A valine on a β-strand is the landmark of this site on a putative acyl-CoA thioester hydrolase from the Terrabacteria group. It offers a binder both a backbone for hydrogen bonding and a nonpolar side chain for packing.

The target sequence is: MKETRTVHLVRPGDCNHYGSLFGGTAMAWMDEAAFVAATRHARAKVVTVHADAMDFRHPVPQGSIVELVASVKAVGRSSMRLEVEMWVEPLEREERTLACRAGFVMVAVGADGRPVPNQ

The starting binder is a nanobody (VHH): QVQLQESGGGLVQPGGSLRLSCAASGFDFSRSLMYWVRQAPEKGLEWVSTITPFVTITYYKDSVKGRFTVSRDNAKNTLYLQMNSLKPEDAAQYYCATLLLEGVDLPEYRGQGTQVTVSS

Modelled complex:
């Protein structure tokens, strides 16, 4: 199926005072992945209409490799339901853990900001 | 049940300012898109401004950019529209609105509106 993947290295500027990824930055990366996946589907301007509560299961340390995996799960007239998973991988080890999974609703919009058909 | 209640409309002179509020309940405000539309007499609904959930991004109709500011307070479940440098063409009934996914449908929910009148 059509997956969109984005990858980030967690840098000092992405982290709080204790060396863990800011929750707000993590949410922004999740939204970015949903945006890219929805854009690839609709080939139109998209906006986030809804996002699930995001529970980040563990602190994500500086230096981690973070991969966001977004996939379209359902398509309506102008809406797209997506699932985004955040996977965390340390630099030293080939192991991945799921840090967050959340649903997003994205909508294709026209120049006037109103919903338009996806294709 | 979804409820949206606008307030803060009134009469102002050209160049004046108003701040509209929209109290929201019956849905998860903090995780939902919110927007403002307006309707002048004998005209259709016109989109004004949108604010997204989470990564807060604001969008504006070109004619209001630089004059209007949309914002939200998720702790109070309240949407705001700060309107500065008001013009006669901004006079309208203003509505706050949201889109909530219900199955495959994306119905719009809109409040009763608040009237903005701009006159000298």
């Amino acid at each position: 199926m059509k997956e969109t993947r984005t990858v980030h290295l967690v840098r000092p500027g992405d982290c709080n005072h204790y060396g863990s990824l800011f929750g707000g930055t993590a949410m922004a990366w999740m939204d970015e992945a949903a945006f890219v996946a929805a854009t690839r589907h609709a080939r139109a301007k998209v906006v986030t209409v809804h996002a699930d509560a995001m529970d980040f299961r563990h602190p994500v340390p500086q230096g981690s490799i973070v991969e966001l995996v977004a996939s379209v799960k359902a398509v309506g007239r102008s809406s797209m339901r997506l699932e985004v998973e955040m996977w965390v991988e340390p630099l030293e080890r080939e192991e991945r853990t799921l840090a967050c999974r959340a649903g997003f609703v994205m909508v294709a919009v026209g120049a006037d900001g109103r919903p338009v058909p996806n294709q | 049940q979804v409820q949206l209640q606008e307030s803060g409309g009134g009469l102002v002179q050209p160049g004046g300012s108003l701040r509209l509020s929209c109290a929201a309940s019956g849905f998860d405000f903090s995780r939902s898109l919110m927007y403002w539309v307006r309707q002048a007499p004998e005209k259709g609904l016109e989109w004004v401004s949108t604010i997204t959930p989470f990564v807060t991004i604001t969008y504006y109709k070109d004619s209001v950019k630089g004059r209007f500011t949309v914002s939200r307070d998720n702790a109070k479940n309240t949407l705001y529209l700060q309107m500065n440098s008001l013009k006669p063409e901004d006079a309208a009934q203003y509505y706050c609105a949201t889109l909530l996914l219900e199955g495959v449908d994306l119905p719009e929910y809109r409040g009763q509106g608040t009237q903005v009148t701009v006159s000298s």

Numbering runs sequentially along each chain and follows no antibody scheme. All structures and outcomes here are computed predictions, untested by experiment.

That valine is target Val49. At the start, binder Leu33 and Arg31 in CDR1 make backbone-to-backbone hydrogen bonds with target Val49 and Ala51, respectively. In CDR2, Pro53 and Tyr59 lie against the same strand, while Phe54 and Val55 reach the helical target residues Met27, Ala28 and Asp31. CDR3 contributes Leu99, Leu101 and Leu106. This design is the first running best.

Leu101Pro is predicted to be strongly favorable for binding. The CDR3 leucine lies against target Arg81 and Val105, whereas proline keeps Val105 and meets target Val49 and His50. Nearby, binder Val104 gains contact with target Ala74, Val75 and Gly76. Proline restricts the backbone and may hold the loop in a shape that serves both patches. The edit is carried forward.

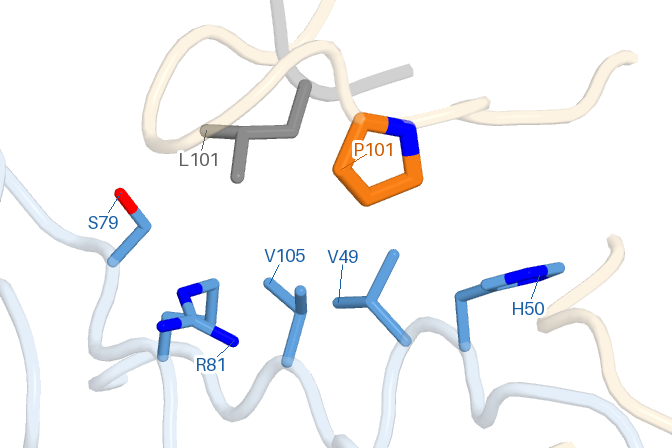
Leu101Pro, with the old side chain gray, the new one orange, and target Val49, His50, Arg81 and Val105 blue. Throughout, dashed lines are the polar contacts of just the one model drawn; some don't hold up in repeat predictions, and the text doesn't count them.

The binder is changed by Leu33Val + Phe54Ile + Leu106Asp, and predicted binding is impaired. Val33 keeps the backbone bond but no longer reaches target Val47, and Ile54 gives up target Thr48, Met54 and Phe104. Asp106 hydrogen-bonds to target Ser79 but leaves the nonpolar Val107, while binder Val104 loses its newly gained patch. The cost cannot be assigned to one edit, and none is kept.

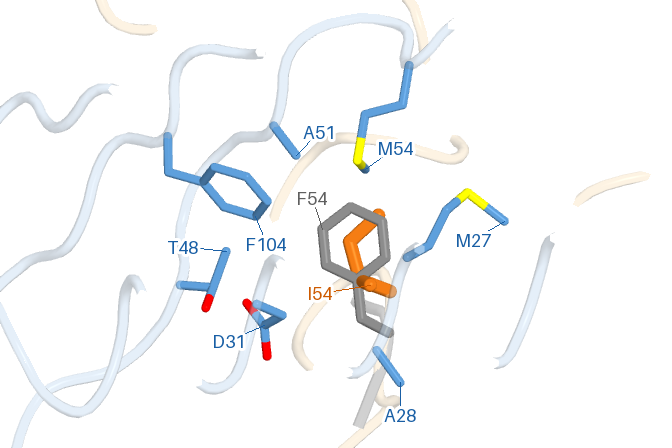
Phe54Ile beside target Met27, Asp31, Thr48, Ala51, Met54 and Phe104.

Against the target, the Val55Tyr + Val104Ile variant is predicted to perform worse than the running best. Tyr55 adds a hydrogen bond to the backbone of target Ala28 and touches Asp31 beside it. Ile104 retains a backbone hydrogen bond to target Ser79 but loses target Ala74. The longer side chain may fit this patch less well, although the bulky tyrosine could also be responsible.

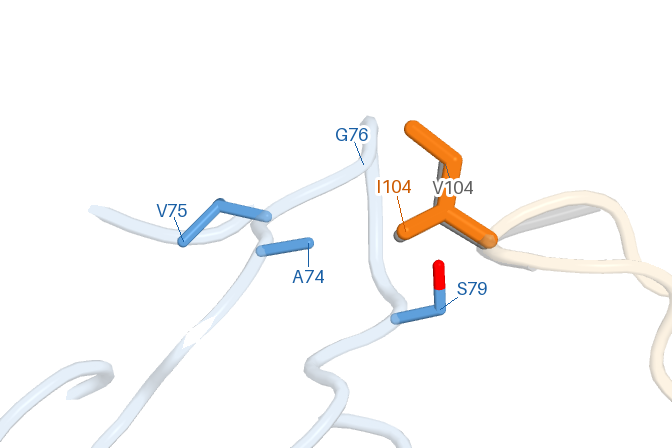
Val104Ile beside target Ala74, Val75, Gly76 and Ser79.

Built from the running best, the Tyr59His + Leu99Tyr + Leu106Ile variant is the stronger predicted binder. His59 keeps target Val47 and adds packing and a hydrogen bond with target Lys45. Tyr99 and Ile106 retain target Val49 and Val107, respectively, and both reach target Pro115, whose ring suits aromatic and aliphatic partners. The backbone of binder Leu45 also bonds to target Arg114. All three edits are carried forward.

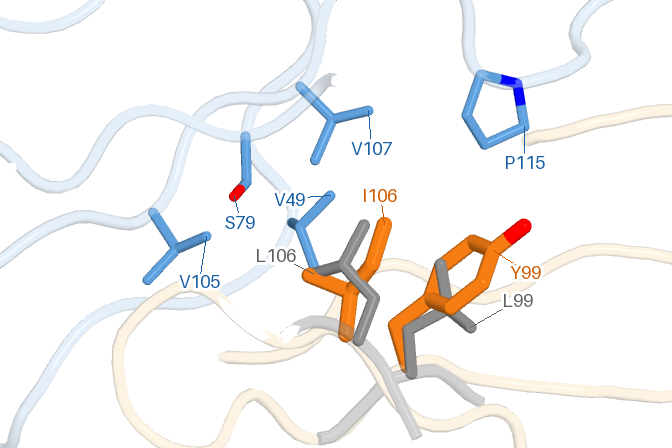
Leu106Ile and Leu99Tyr beside target Val49, Ser79, Val107 and Pro115.

The computed outcome of His59Tyr + Tyr99Leu is a large loss of binding. Restoring these starting residues removes the hydrogen bond to target Lys45 and the contact between position 99 and target Pro115. The framework bond to target Arg114 goes too. Ile106 alone therefore seems insufficient for the preceding gain: His59, Tyr99 or both matter.

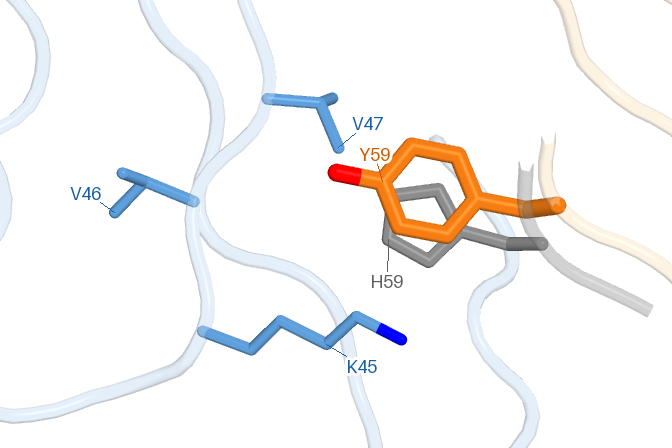
His59Tyr beside target Lys45, Val46 and Val47.

Introducing His59Tyr + Tyr99Gln + Ile106Val is expected to lower binding sharply. Tyr59 again lacks the bond to target Lys45. The polar Gln99 only grazes target Val49, and the shorter Val106 falls away from target Val107 and Pro115. With neither CDR3 residue covering that proline, lost nonpolar packing is a plausible part of the cost.

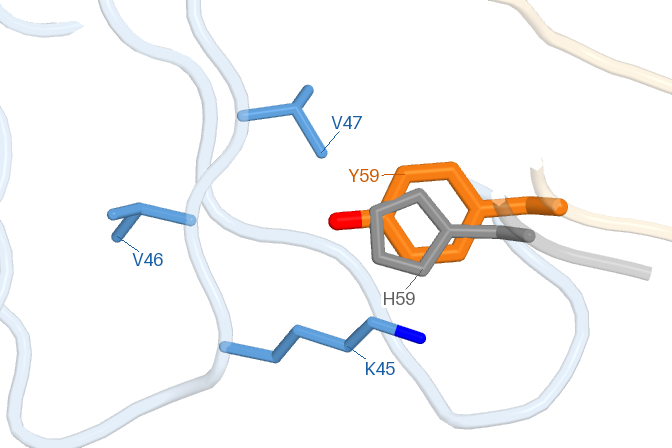
His59Tyr with the target stretch from Lys45 to Val47.

Arg31Leu + Val55Phe + Gly103Gln is strongly unfavorable for predicted binding. Leu31 preserves the backbone bond to target Ala51 but loses target Asp52, and Phe55 simply meets target Ala28 as valine does. Gln103 makes a backbone hydrogen bond to target Arg81, yet its neighbor Val104 withdraws from target Ala74 and Val75. Replacing a flexible glycine may distort CDR3, though this variant does not isolate that effect.

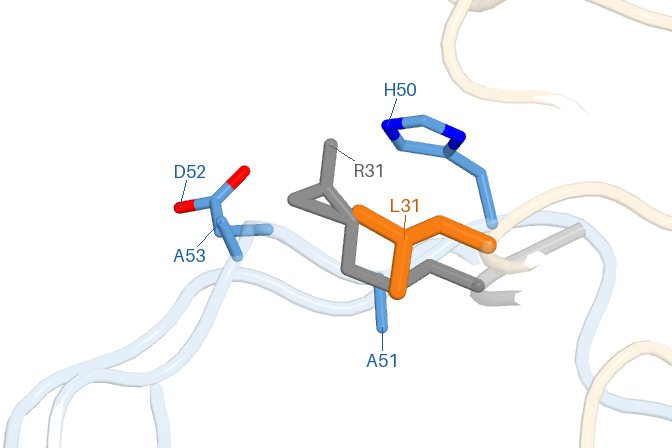
Arg31Leu beside target His50, Ala51, Asp52 and Ala53.

The binder is changed by Phe54Leu + Asp105Glu, and predicted binding is enhanced. Phe54 spreads over target Met27, Asp31, Thr48, Ala51, Met54 and Phe104, of which leucine retains only Ala51 and Phe104. Neither acidic residue at binder position 105 has a lasting contact with the target, and the bond to target Arg114 disappears. The contacts do not explain this gain. Both edits enter the running best.

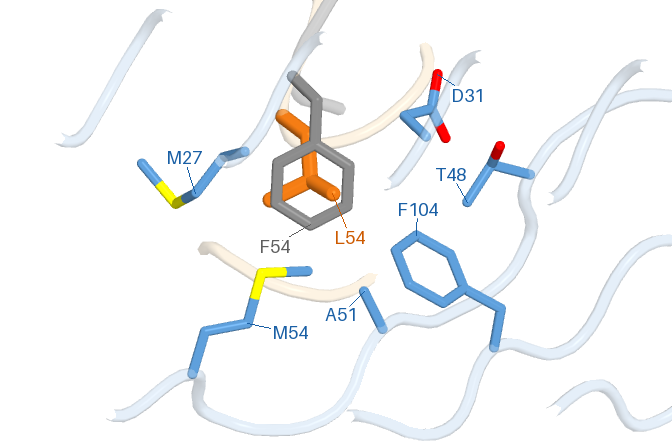
Phe54Leu beside target Met27, Asp31, Thr48, Ala51, Met54 and Phe104.

The Leu33Ile + Pro53Glu variant is predicted to perform far worse than the running best. Leu33 normally covers target Val47 and Val49, with Pro53 resting on target Thr48. The variant cannot be placed reliably, so its contacts are unknown. Branching near the bonded backbone, or a charge introduced against the strand, could disturb the fit.

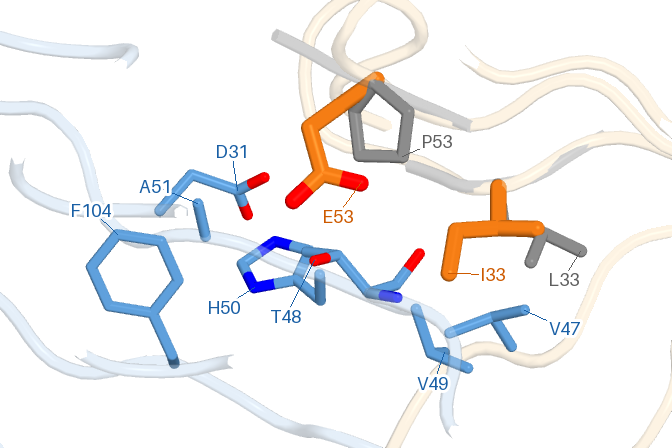
Leu33Ile + Pro53Glu laid onto the earlier design's pose, with target Val47, Thr48, Val49 and His50.

Set against the running best, Pro53Leu + Ile106Thr is much the weaker predicted binder. Leu53 extends from target Thr48 to His50 and Ala51, while the smaller, more polar Thr106 exchanges target Val107 and Pro115 for Val105. Binder Val55, Pro101 and Val104 lose target Ala28, Val49 and Val75, respectively. The added local packing appears to come with a poorer fit across both loops.

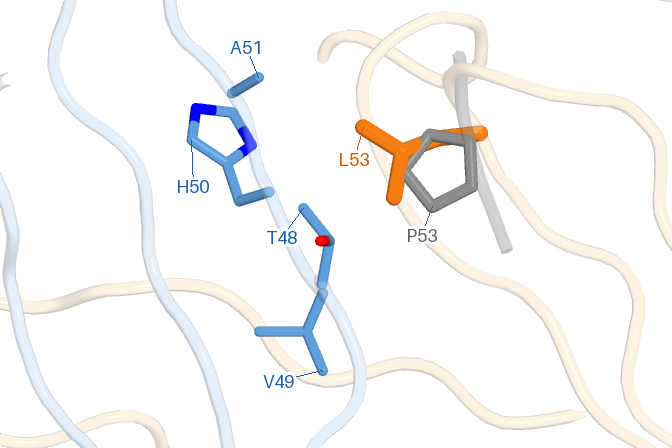
Pro53Leu beside target Thr48, Val49, His50 and Ala51.

The modelled outcome of Val55Ile + Gly103Trp + Val104Ser is a large loss of binding. Ile55 keeps target Ala28 and Asp31, and Trp103 keeps the backbone bond that glycine now makes to target Arg81. Ser104, however, loses both the packing on target Ala74, Val75 and Gly76 and the bond to target Ser79. This suggests that the patch needs a nonpolar partner, although the other edits may contribute.

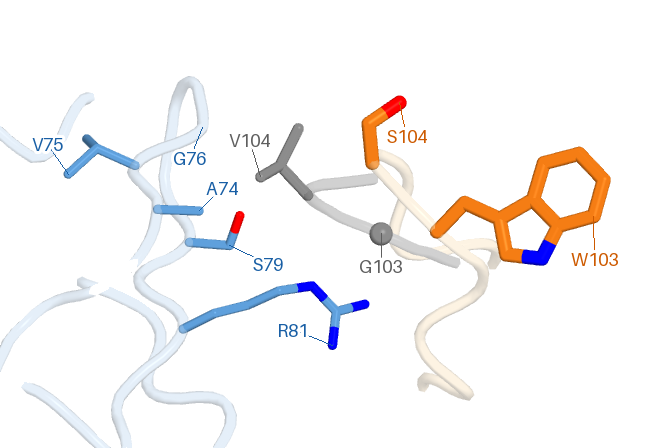
Val104Ser and Gly103Trp beside target Ala74, Val75, Gly76, Ser79 and Arg81.

Introducing Arg31Leu is expected to leave binding about the same. Leucine preserves the backbone bond to target Ala51 and the packing on target Asp52 and Ala53, so arginine's charge seems dispensable even beside an aspartate. The earlier loss with Arg31Leu + Val55Phe + Gly103Gln thus probably arises from the other edits. The running best retains Arg31.

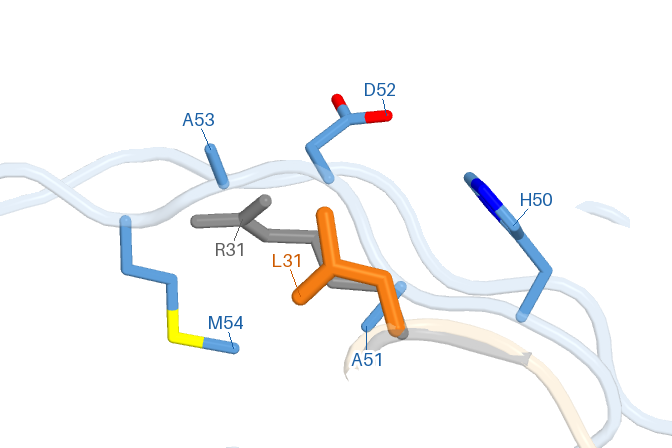
Arg31Leu with the target stretch from His50 to Met54.

Ser32Asn + Leu33Tyr + Leu54Ala is predicted to be strongly unfavorable for binding. In the running best, Ser32 only brushes the target strand, Leu33 bonds to it, and Leu54 contacts target Ala51 and Phe104. No dependable bound arrangement emerges for the variant. Tyrosine might crowd the strand and alanine might leave a gap, but there are no contacts to confirm either idea.

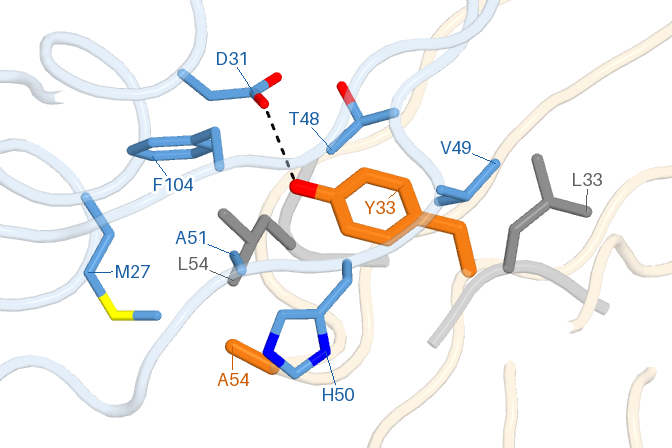
Leu33Tyr and Leu54Ala beside target Thr48, Val49, Ala51 and Phe104.

The binder is changed by Pro101Ala, and computed binding is impaired. Alanine still touches target Val105 but misses Val49 and His50. This single edit suggests that being small is not enough here, and that the proline ring supplies useful packing, backbone restraint or both.

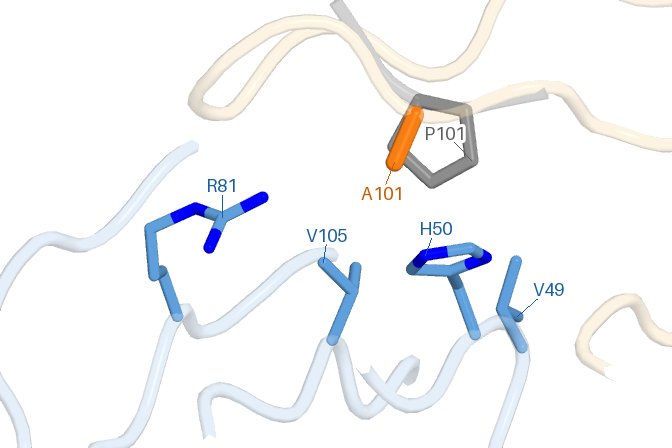
Pro101Ala beside target Val49, His50, Arg81 and Val105.

The Tyr99Asp + Ile106Tyr variant is modelled as performing far worse than the running best. It replaces both residues that cover target Pro115, and its position on the target is too uncertain to yield contacts. A carboxylate is costly to bury against a nonpolar surface, and tyrosine may be too large for isoleucine's place beside target Val107.

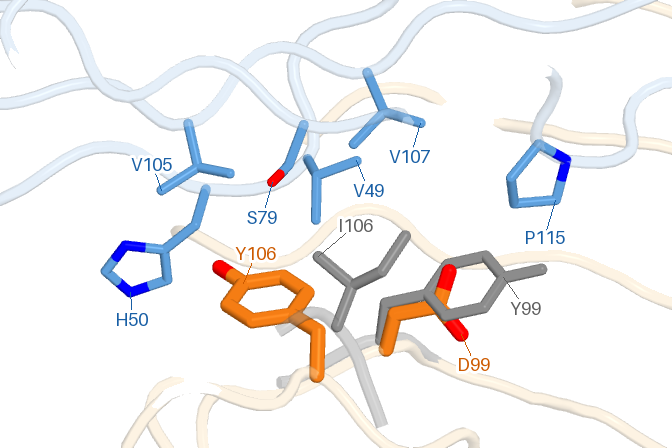
Ile106Tyr and Tyr99Asp laid onto the earlier design's pose, with target Val49, Val107 and Pro115.

Built from the running best, Pro101Ile is by far the weaker predicted binder. Isoleucine retains target His50 and Val105 but loses Val49, and binder Val104 parts from target Ala74. Hydrophobicity apparently cannot substitute for proline's shape, and the branched side chain may displace the loop beyond it.

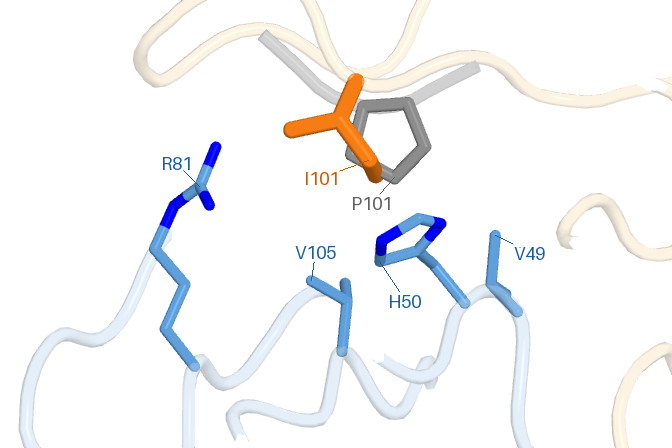
Pro101Ile beside target Val49, His50, Arg81 and Val105.

The predicted outcome of Pro101Met is a large loss of binding. Methionine lies against target Arg81 and Val105, just as the starting leucine does, and gives up target Val49 and His50. Binder Val104 again loses target Ala74. Both larger replacements cost more than alanine, consistent with a position that has little spare room.

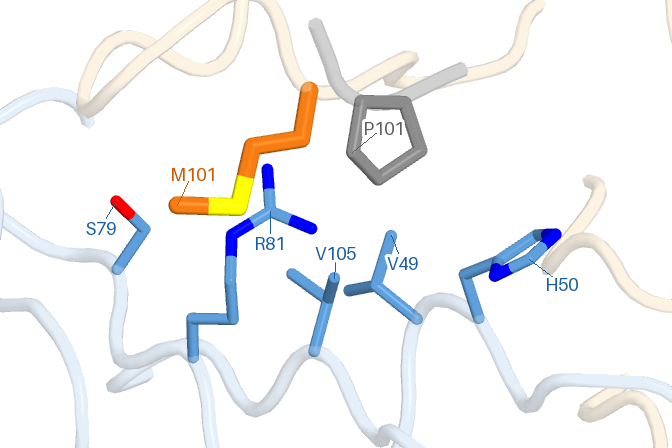
Pro101Met beside target Val49, His50, Ser79, Arg81 and Val105.

Introducing Pro53Leu is expected to lower binding. Leucine keeps target Thr48 and adds His50 and Ala51, while binder Leu54 shifts from target Ala51 to Asp31. Hydrogen bonds also appear from binder Arg31 to target Ala51 and from binder Leu45 to target Arg114. These contacts do not readily explain the loss, which may reflect proline's role in shaping CDR2. The larger loss with Pro53Leu + Ile106Thr suggests that threonine carries its own cost.

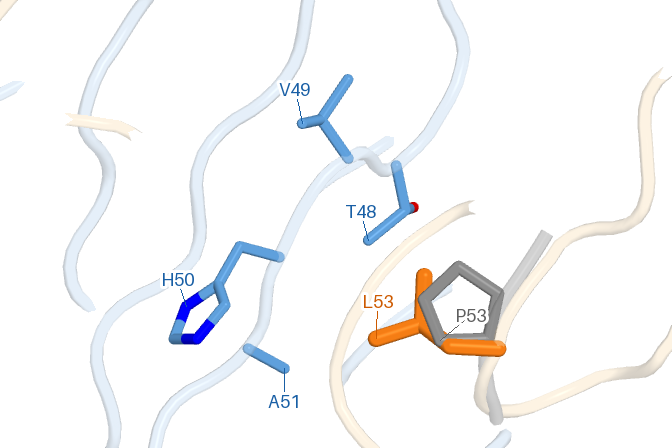
Pro53Leu with the target strand from Thr48 to Ala51.

The best design overall carries Phe54Leu + Tyr59His + Leu99Tyr + Leu101Pro + Asp105Glu + Leu106Ile. It is predicted to bind far better than the start, with a confidently modelled interface.

Its sequence is: QVQLQESGGGLVQPGGSLRLSCAASGFDFSRSLMYWVRQAPEKGLEWVSTITPLVTITHYKDSVKGRFTVSRDNAKNTLYLQMNSLKPEDAAQYYCATYLPEGVEIPEYRGQGTQVTVSS

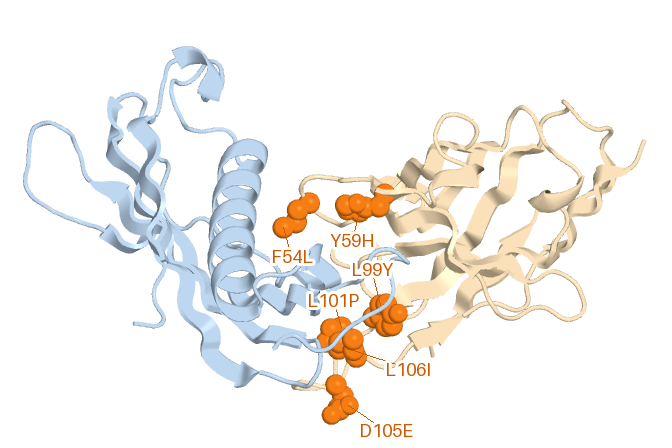
The whole final complex, with the target pale blue, the binder pale orange and side chains that differ from the start as orange spheres.

The predictions favor a binder that pairs its backbone with target Val49 and Ala51 and surrounds those bonds with closely fitted, mostly nonpolar side chains. Binder positions 33 and 31 make the bonds, with leucine retained at 33 and either arginine or leucine serving at 31. The clearest preference is for proline at 101, against target Val49, His50 and Val105. Proline is also preferred to leucine at 53.

Other preferences rest on combined edits. They favor binder Val104 against target Ala74 to Gly76, Tyr99 and Ile106 over target Pro115, histidine at 59, and Leu54 together with Glu105. The predictions argue against replacing either proline, putting small polar or acidic residues at 99, 104 or 106, and, less certainly, enlarging 33, 55 or 103. An added contact or hydrogen bond is no assurance of better predicted binding, especially when CDR3 loses packing in exchange.